# Side-chain swaps in a minibinder against an HMA domain

The target was an alphaproteobacterial protein containing a heavy-metal-associated (HMA) domain. Its binding site comprised a helical surface and the neighbouring loops, which an 87-residue minibinder met mainly through its first two helices.

Target sequence: MKKFKNAILMTTLLIGLSLTSNMAFANTPSQALVTVNGLVCDFCARALDKVFTKQEAVEDIDVNLDTKLITIDFKPEQSLEEEKIKELITDSGYDVVDVEFKE

Starting binder sequence: SSMMKLVDYIYDVLYELREKPENKDFYKFMMKKLKDFYKNNPDPSFKDMKKFLKKAFDEYKKKSGNYTKEIEEARKKMLKMVDIFQN

The predicted pose of the binder on its target:
Amino acid sequence: MKKFKNAILMTTLLIGLSLTSNMAFANTPSQALVTVNGLVCDFCARALDKVFTKQEAVEDIDVNLDTKLITIDFKPEQSLEEEKIKELITDSGYDVVDVEFKE
Amino acid sequence: SSMMKLVDYIYDVLYELREKPENKDFYKFMMKKLKDFYKNNPDPSFKDMKKFLKKAFDEYKKKSGNYTKEIEEARKKMLKMVDIFQN
Repeated sequence: MKKFKNAILMTTLLIGLSLTSNMAFANTPSQALVTVNGLVCDFCARALDKVFTKQEAVEDIDVNLDTKLITIDFKPEQSLEEEKIKELITDSGYDVVDVEFKE
Repeated sequence: SSMMKLVDYIYDVLYELREKPENKDFYKFMMKKLKDFYKNNPDPSFKDMKKFLKKAFDEYKKKSGNYTKEIEEARKKMLKMVDIFQN
């Protein structure tokens, strides 16, 4: 039974080491600011709201029809890749002008 | 409003279709059709929505080689929901 006790100890150490050696996520953005063309109506904004709120990493979305700016707030330590943001927007029928990430 | 609830339902049904690759082309088609529809009809009636949906699904069915069972079920769900909100 010493081999099981040693294996359990090694497993516990590896798990504990993984927890203590977790890399910092300090460069994970908290927001994405997306500028789009073609954003002209409240019903169109509802489409983007539905698409982005289905994403696990998204805490909130704000669509400003006057500025054509979409603000995507991410959950703590989570984000979406730029290519995914572009895909979701272009699949919804809009052109992406710019994507800017904020800390 | 009842129209906003219908619109939310339509987008929910479309998003479910997007989850399967074989329906992604229809999702893109319909999202563009809806965007153009709302641009030209910013305050649509339920009658306008029903006419639009019938035309859009028929157009895709005629032009696409990939009109799936899920797309037909989405059509039925959306048209039923329009009828529910209209009455």

On the target, Phe43 lay at one end of the site, beside Cys41 and Cys44. The basic residues Arg46, Lys50 and Lys54 followed along a helix, while a second stretch presented Glu87, Leu88, Asp91, Ser92 and Gly93.

All structures and effects described here were computed, and none was confirmed by experiment. Each mutant was built from and compared with the working design, meaning the best binder up to that point.

## 1. Asp8 to His and Arg18 to Ala

In the binder's first helix, Asp8 formed a salt bridge with target Arg46 and lay against Lys50. Arg18 paired with target Glu87 and Asp91, close to the like-charged Lys84. Relative to the working design, predicted binding deteriorated sharply. No reliable bound arrangement emerged. Lost charge pairing may have contributed, although the two swaps could not be separated.

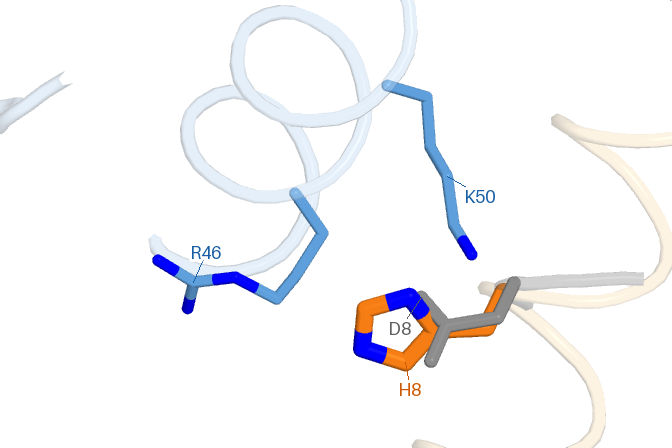
Asp8 to His beside target Arg46 and Lys50, with the old side chain gray, the new one orange and target residues blue. Each close-up shows one of several predicted models, with close polar atoms joined by dashes; a bond that most other predictions lack is treated as absent in the text.

## 2. Pro42 to Tyr

Pro42, in a binder loop, only grazed target Phe43. The swap was predicted to reduce binding. Tyrosine made the same marginal contact, so the contacts did not explain the loss.

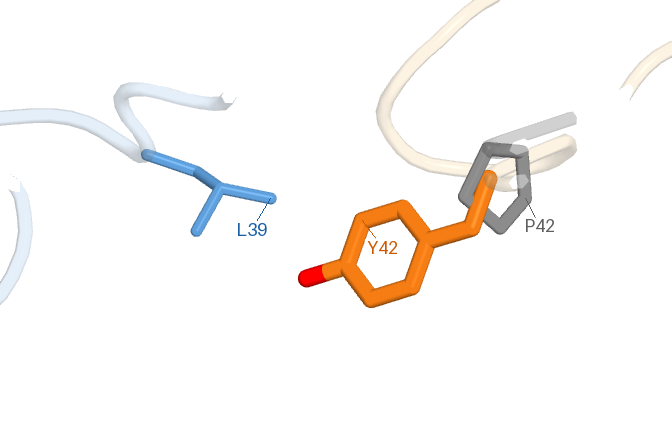
Pro42 to Tyr, shown with target Leu39.

## 3. Glu19 to Gln and Lys39 to Ser

Glu19, in the first helix, had no lasting target contact, whereas Lys39, in the second, rested on target Val40. In this mutant, the binder's modelled hold was essentially unchanged. Neither new residue engaged the target, suggesting that the Val40 contact mattered little. The swaps were not retained.

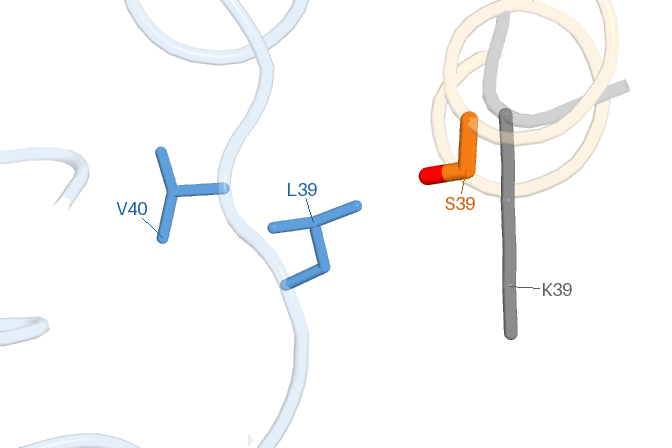
Lys39 to Ser near target Leu39 and Val40.

## 4. Met31 to Phe and Tyr38 to Phe

In the second helix, Met31 touched target Ser92, and Tyr38 lay against target Phe43 and Cys44. Predicted binding deteriorated relative to the working design. Phe31 additionally reached target Ala47 and Val51, but Phe38 lost Cys44, and binder Tyr11 lost its hydrogen bond to the target Phe43 backbone. A rigid ring at position 31 might have shifted the fit, though the missing hydroxyl at 38 could also have been responsible.

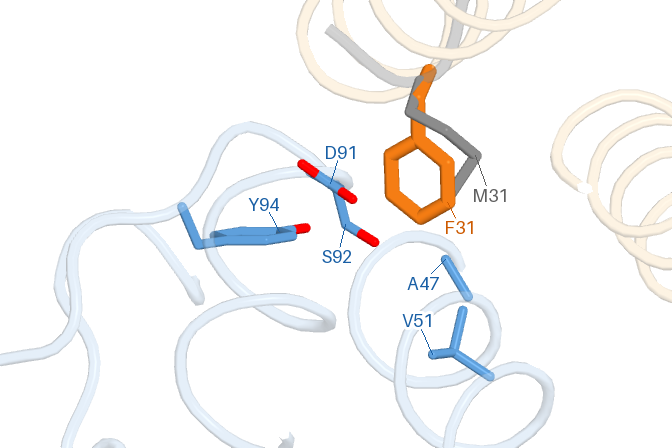
Met31 to Phe among target Ala47, Val51 and Ser92.

## 5. Arg18 to Lys and Met31 to Ala

Arg18 bridged to target Glu87 and Asp91, and Met31 met the adjacent Ser92. The prediction was for greatly reduced binding. Lys18 merely brushed target Leu88, while Ala31 still touched Ser92. Binder Tyr11 lost its hydrogen bond and its contact with target Arg46, and binder Tyr38 lost target Cys44. These distant changes suggested a looser seating of the whole binder, attributable to neither swap alone.

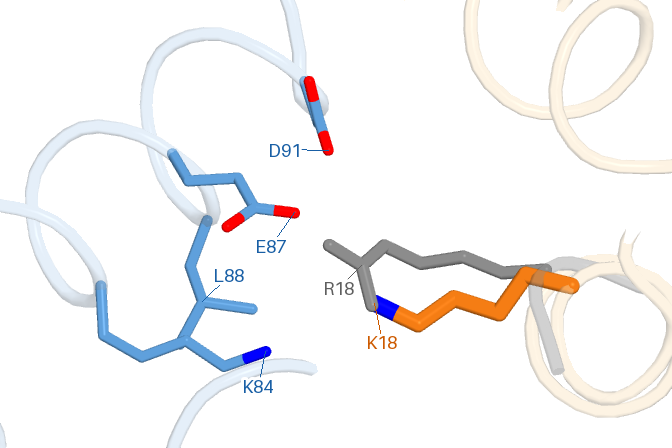
Arg18 to Lys with target Lys84, Glu87, Leu88 and Asp91.

## 6. Tyr15 to Trp

Tyr15, in the first helix, lay across target Val51 and Lys54 and hydrogen-bonded to Gln55. In the tryptophan mutant, the binder's predicted hold was stronger. Trp15 kept Val51 and Lys54 and added target Leu88, although the hydrogen bond disappeared and binder Asp12 lay less closely against target Lys50. The larger indole probably covered the nonpolar patch well enough to outweigh those losses. Trp15 entered the working design.

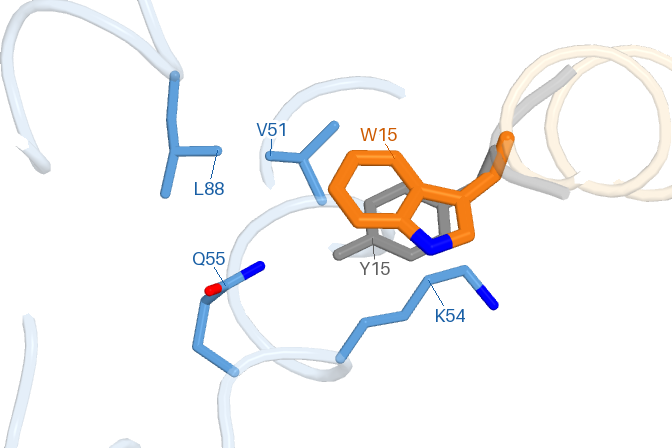
Tyr15 to Trp with target Val51, Lys54, Gln55 and Leu88.

## 7. Tyr11 to Ala and Tyr38 to Val

Tyr11, in the first helix, hydrogen-bonded to the target Phe43 backbone and contacted Arg46, Ala47 and Lys50. Tyr38 now touched target Cys41, Phe43 and Cys44. Against the working design, computed binding deteriorated severely, and the binder could not be placed with confidence. Removing two large rings presumably stripped much of the packing around Phe43.

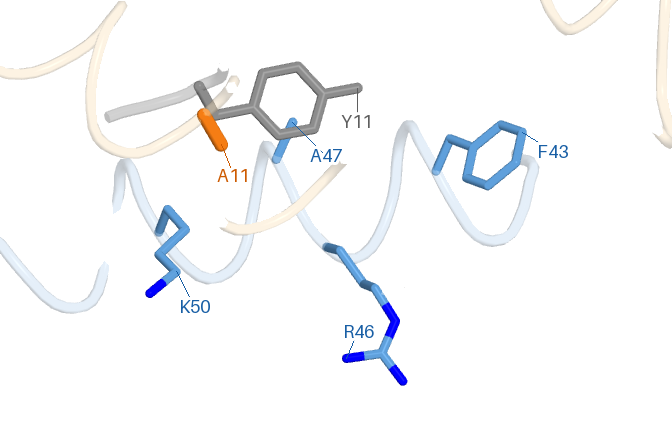
Tyr11 to Ala beside target Phe43, Arg46, Ala47 and Lys50.

## 8. Arg18 to Asn

Arg18 still formed salt bridges with target Glu87 and Asp91, near Lys84. The swap was predicted to do little to binding, and it was not kept. Asn18 made no persistent contact, so the bridges apparently brought little net benefit, perhaps because repulsion from Lys84 offset them. This also cast suspicion on the accompanying swaps in mutants 1 and 5, without isolating them.

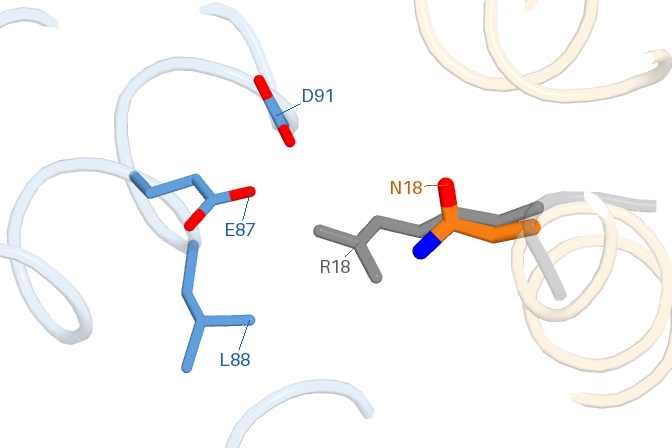
Arg18 to Asn near target Glu87, Leu88 and Asp91.

## 9. Tyr38 to Ile

Tyr38 covered target Cys41, Phe43 and Cys44. With isoleucine there, the binder's modelled hold was far weaker. Ile38 reached only Phe43, binder Asp12 lost its bridge to target Lys54, and binder Pro44 parted from Phe43. Isoleucine branches close to the backbone, and this shape may have fitted the helical position poorly enough to disturb other contacts.

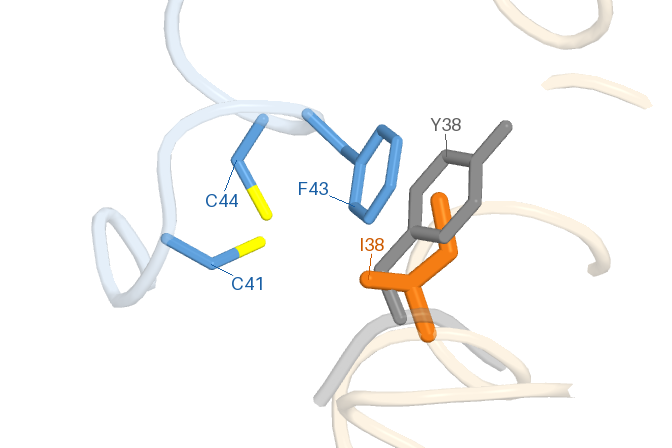
Tyr38 to Ile with target Cys41, Phe43 and Cys44.

## 10. Asp12 to Tyr and Lys39 to Glu

Asp12, in the first helix, paired with target Lys50 and Lys54, while Lys39 touched target Val40. Predicted binding fell far below that of the working design, and no dependable complex was obtained. Replacing a carboxylate between two lysines with a bulky neutral ring was a plausible cause, although the charge reversal at 39 could have contributed.

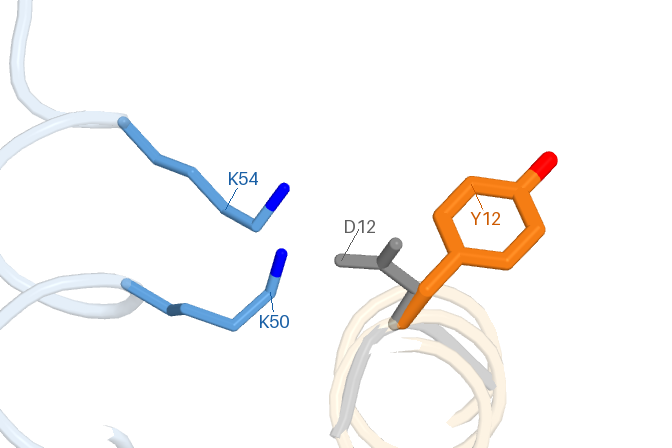
Asp12 to Tyr beside target Lys50 and Lys54, with the mutant overlaid on the earlier design's pose.

## 11. Pro44 to Ala

Pro44, in a binder loop, sat against target Phe43. The calculation indicated reduced binding. Ala44 had no stable contact, suggesting that the proline ring had supplied a useful nonpolar surface or held the loop in a suitable shape.

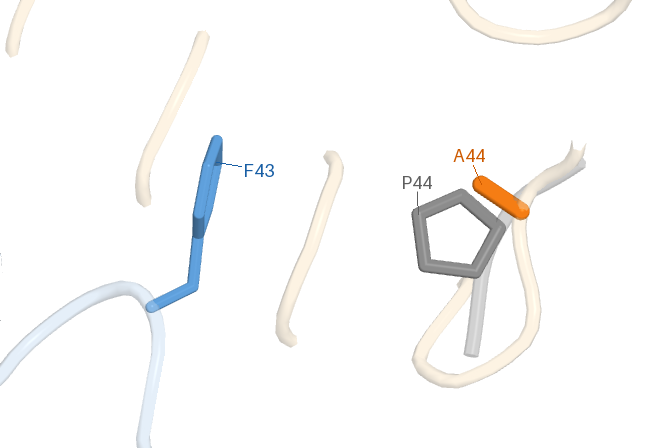
Pro44 to Ala near target Phe43.

## 12. Met31 to His and Lys35 to Leu

One turn apart in the second helix, Met31 touched target Ser92 and Lys35 lay along target Gly93 and Tyr94. In this mutant, the expected hold was much weaker. Its placement was too uncertain for contacts to be assigned. Long, flexible side chains may follow this surface better than the replacements did, but neither swap was tested alone.

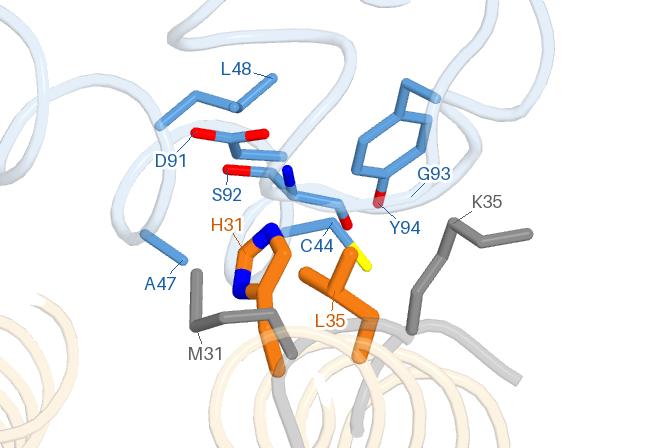
Met31 to His and Lys35 to Leu around target Ser92, Gly93 and Tyr94.

## 13. Arg18 to Tyr and Tyr38 to Leu

Arg18 paired with target Glu87 and Asp91, and Tyr38 contacted target Cys41, Phe43 and Cys44. Relative to the working design, predicted binding improved, and both swaps were carried forward.

Tyr18 lay against target Asp91 and hydrogen-bonded to it, while binder Tyr27 gained a hydrogen bond to target Ser92. Leu38 touched only Phe43, binder Pro44 lost that same residue, and binder Lys24 lost its bridges to Glu87 and Asp91. Packing combined with hydrogen bonding may have suited this acidic edge better than charge pairing. Leucine, which branches farther out than isoleucine, may also have been easier for the helix to accommodate. The separate contributions remained unresolved.

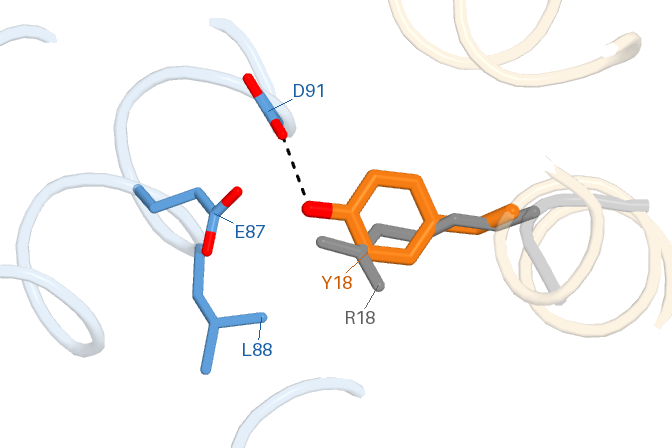
Arg18 to Tyr with target Glu87, Leu88 and Asp91.

## 14. Phe29 to Trp and Lys32 to Arg

Neither of these second-helix residues had a consistent target contact. The pair of swaps was predicted to enhance binding, and both joined the working design. Trp29 stayed clear of the target, but Arg32 settled against target Gly93 and hydrogen-bonded to its backbone. Binder Pro44 also regained target Phe43. Arginine's longer reach offered a likely explanation, although an indirect effect of Trp29 could not be excluded.

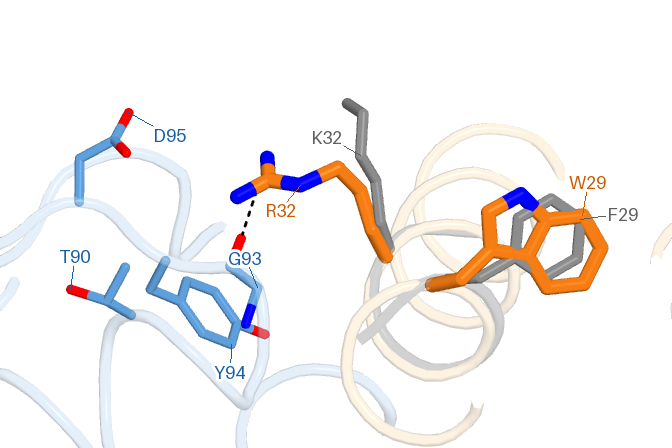
Lys32 to Arg and Phe29 to Trp with target Thr90, Gly93, Tyr94 and Asp95.

## 15. Met4 to Arg and Asp12 to Gln

Met4, early in the first helix, skimmed target Phe43 and Arg46, while Asp12 bridged target Lys50 and Lys54. In the double mutant, the computed hold was far weaker, with no trustworthy bound structure. Both swaps made the binder more positive opposite a basic surface, which probably spoiled the charge match.

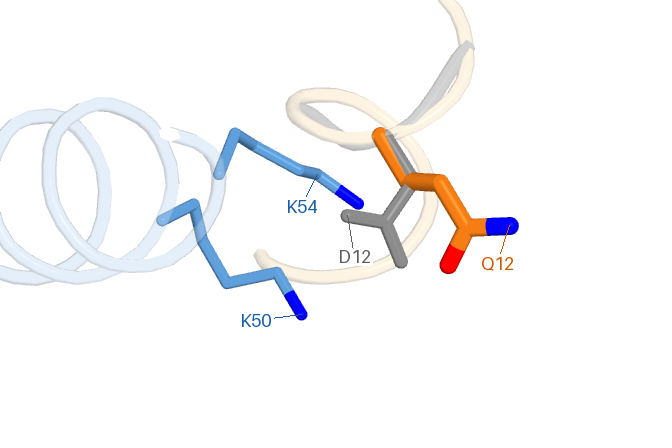
Asp12 to Gln beside target Lys50 and Lys54, with the mutant superimposed on the earlier design's pose.

## 16. Pro42 to Ile

Pro42 made only glancing contact with target Phe43. Predicted binding remained about level with the working design, which was left unaltered. Ile42 was equally peripheral, and binder Lys35 lost its packing against target Gly93 at no evident cost. Proline itself therefore seemed dispensable, despite the earlier result with tyrosine.

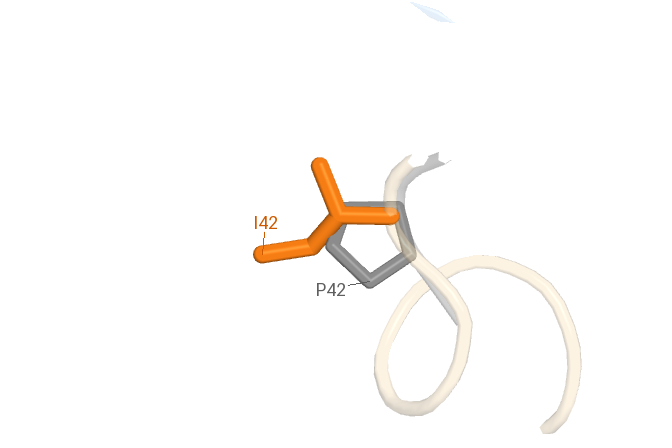
Pro42 to Ile, with no target residue near enough to be drawn.

## 17. Tyr18 to His

Tyr18 now rested on target Leu88 and Asp91, hydrogen-bonding to the latter. The prediction was a large reduction in binding. His18 made no lasting contact, and binder Tyr27 lost its bond to target Ser92, although binder Lys24 recovered its bridge to target Glu87. Histidine was probably too short to replace tyrosine. Asparagine had been tolerated here, but it had replaced an arginine that apparently contributed little.

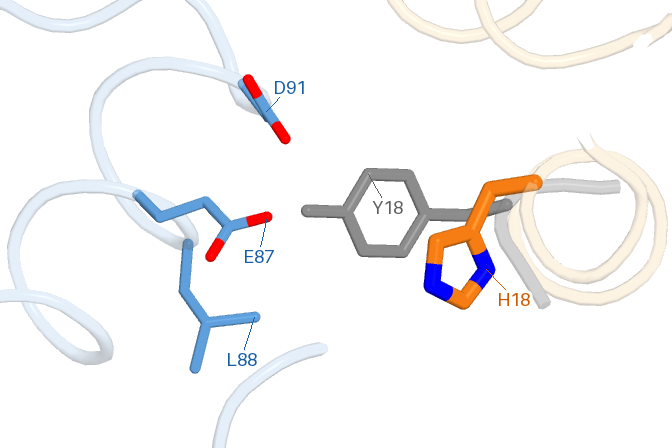
Tyr18 to His near target Glu87, Leu88 and Asp91.

## 18. Asp8 to Glu and Tyr11 to Val

Asp8 engaged target Arg46 and Lys50, while Tyr11 bonded to the target Phe43 backbone and touched Arg46, Ala47 and Lys50. In this mutant, the binder's predicted hold was much weaker. Glu8 preserved the Arg46 salt bridge, and binder Met4 gained contact with target Asp42, but Val11 kept only Ala47 and Lys50. Loss of the tyrosine's ring and hydroxyl seemed the likelier cause, though it was not isolated.

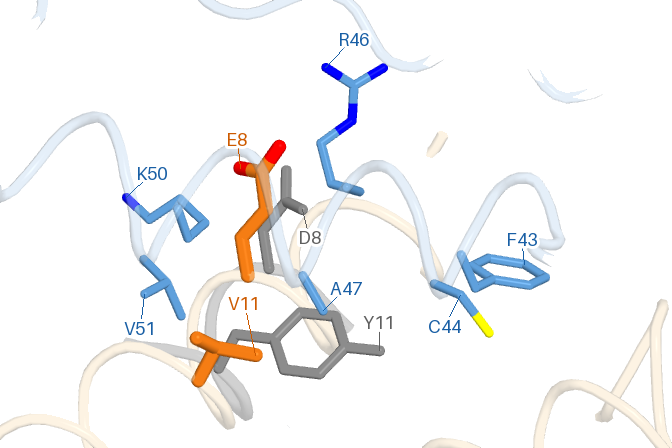
Tyr11 to Val and Asp8 to Glu with target Phe43, Arg46, Ala47 and Lys50.

## 19. Met4 to Trp

Met4 lightly touched target Phe43 and Arg46. Relative to the working design, modelled binding was practically unchanged, and the swap was not adopted. Trp4 lay against target Asp42, Phe43 and Arg46, so extra contact at this end of the helix apparently brought no net gain.

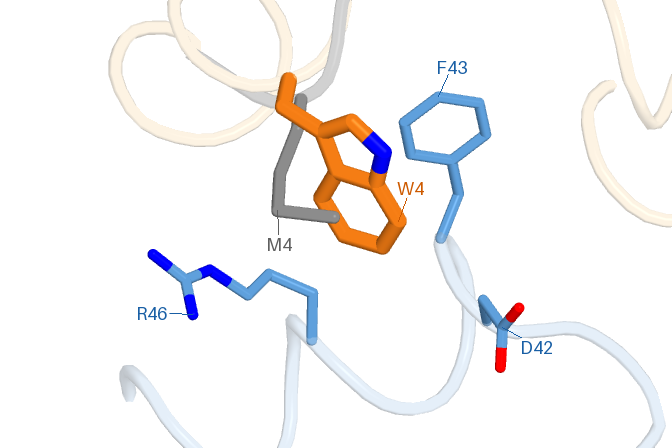
Met4 to Trp beside target Asp42, Phe43 and Arg46.

## The final design and the target's preferences

The best design was mutant 14, which carried Tyr15 to Trp, Arg18 to Tyr, Phe29 to Trp, Lys32 to Arg and Tyr38 to Leu. Its predicted binding was far better than that of the starting binder, and its interface was modelled with confidence.

Final binder sequence: SSMMKLVDYIYDVLWELYEKPENKDFYKWMMRKLKDFLKNNPDPSFKDMKKFLKKAFDEYKKKSGNYTKEIEEARKKMLKMVDIFQN

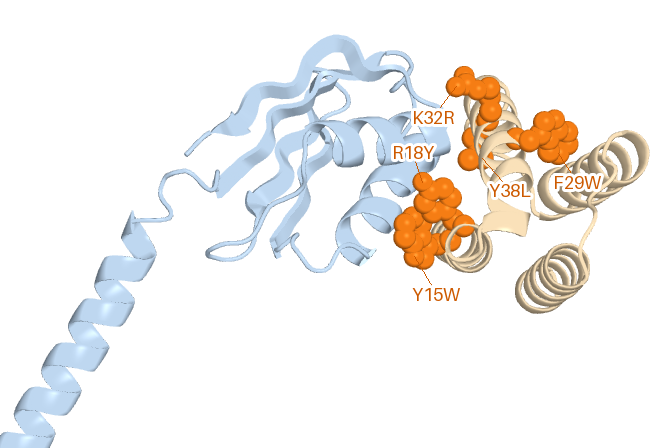
The final complex, with the target pale blue, the binder pale orange and side chains that differ from the start as orange spheres.

On the binder's first helix, the predictions favoured acidic residues at positions 8 and 12, opposite target Arg46, Lys50 and Lys54, together with three large aromatics. Tyr11 reached the target Phe43 backbone, Trp15 covered target Val51 and Leu88, and Tyr18 bonded to target Asp91. Single swaps supported the choices at 15 and 18, whereas the evidence for 8, 11 and 12 came from paired swaps.

On the second helix, the favoured design placed Tyr27 and the long, flexible Met31, Arg32 and Lys35 along target residues 91 to 94. Target Phe43 was best served by binder Pro44 and by tyrosine or leucine at 38, leucine having been tested only alongside Tyr18. Binder positions 4, 19, 39 and 42 tolerated some substitutions without gain. The predictions argued against shortening the first-helix aromatics, placing β-branched residues at 38, replacing Met31, and removing negative charge opposite the target's basic helix.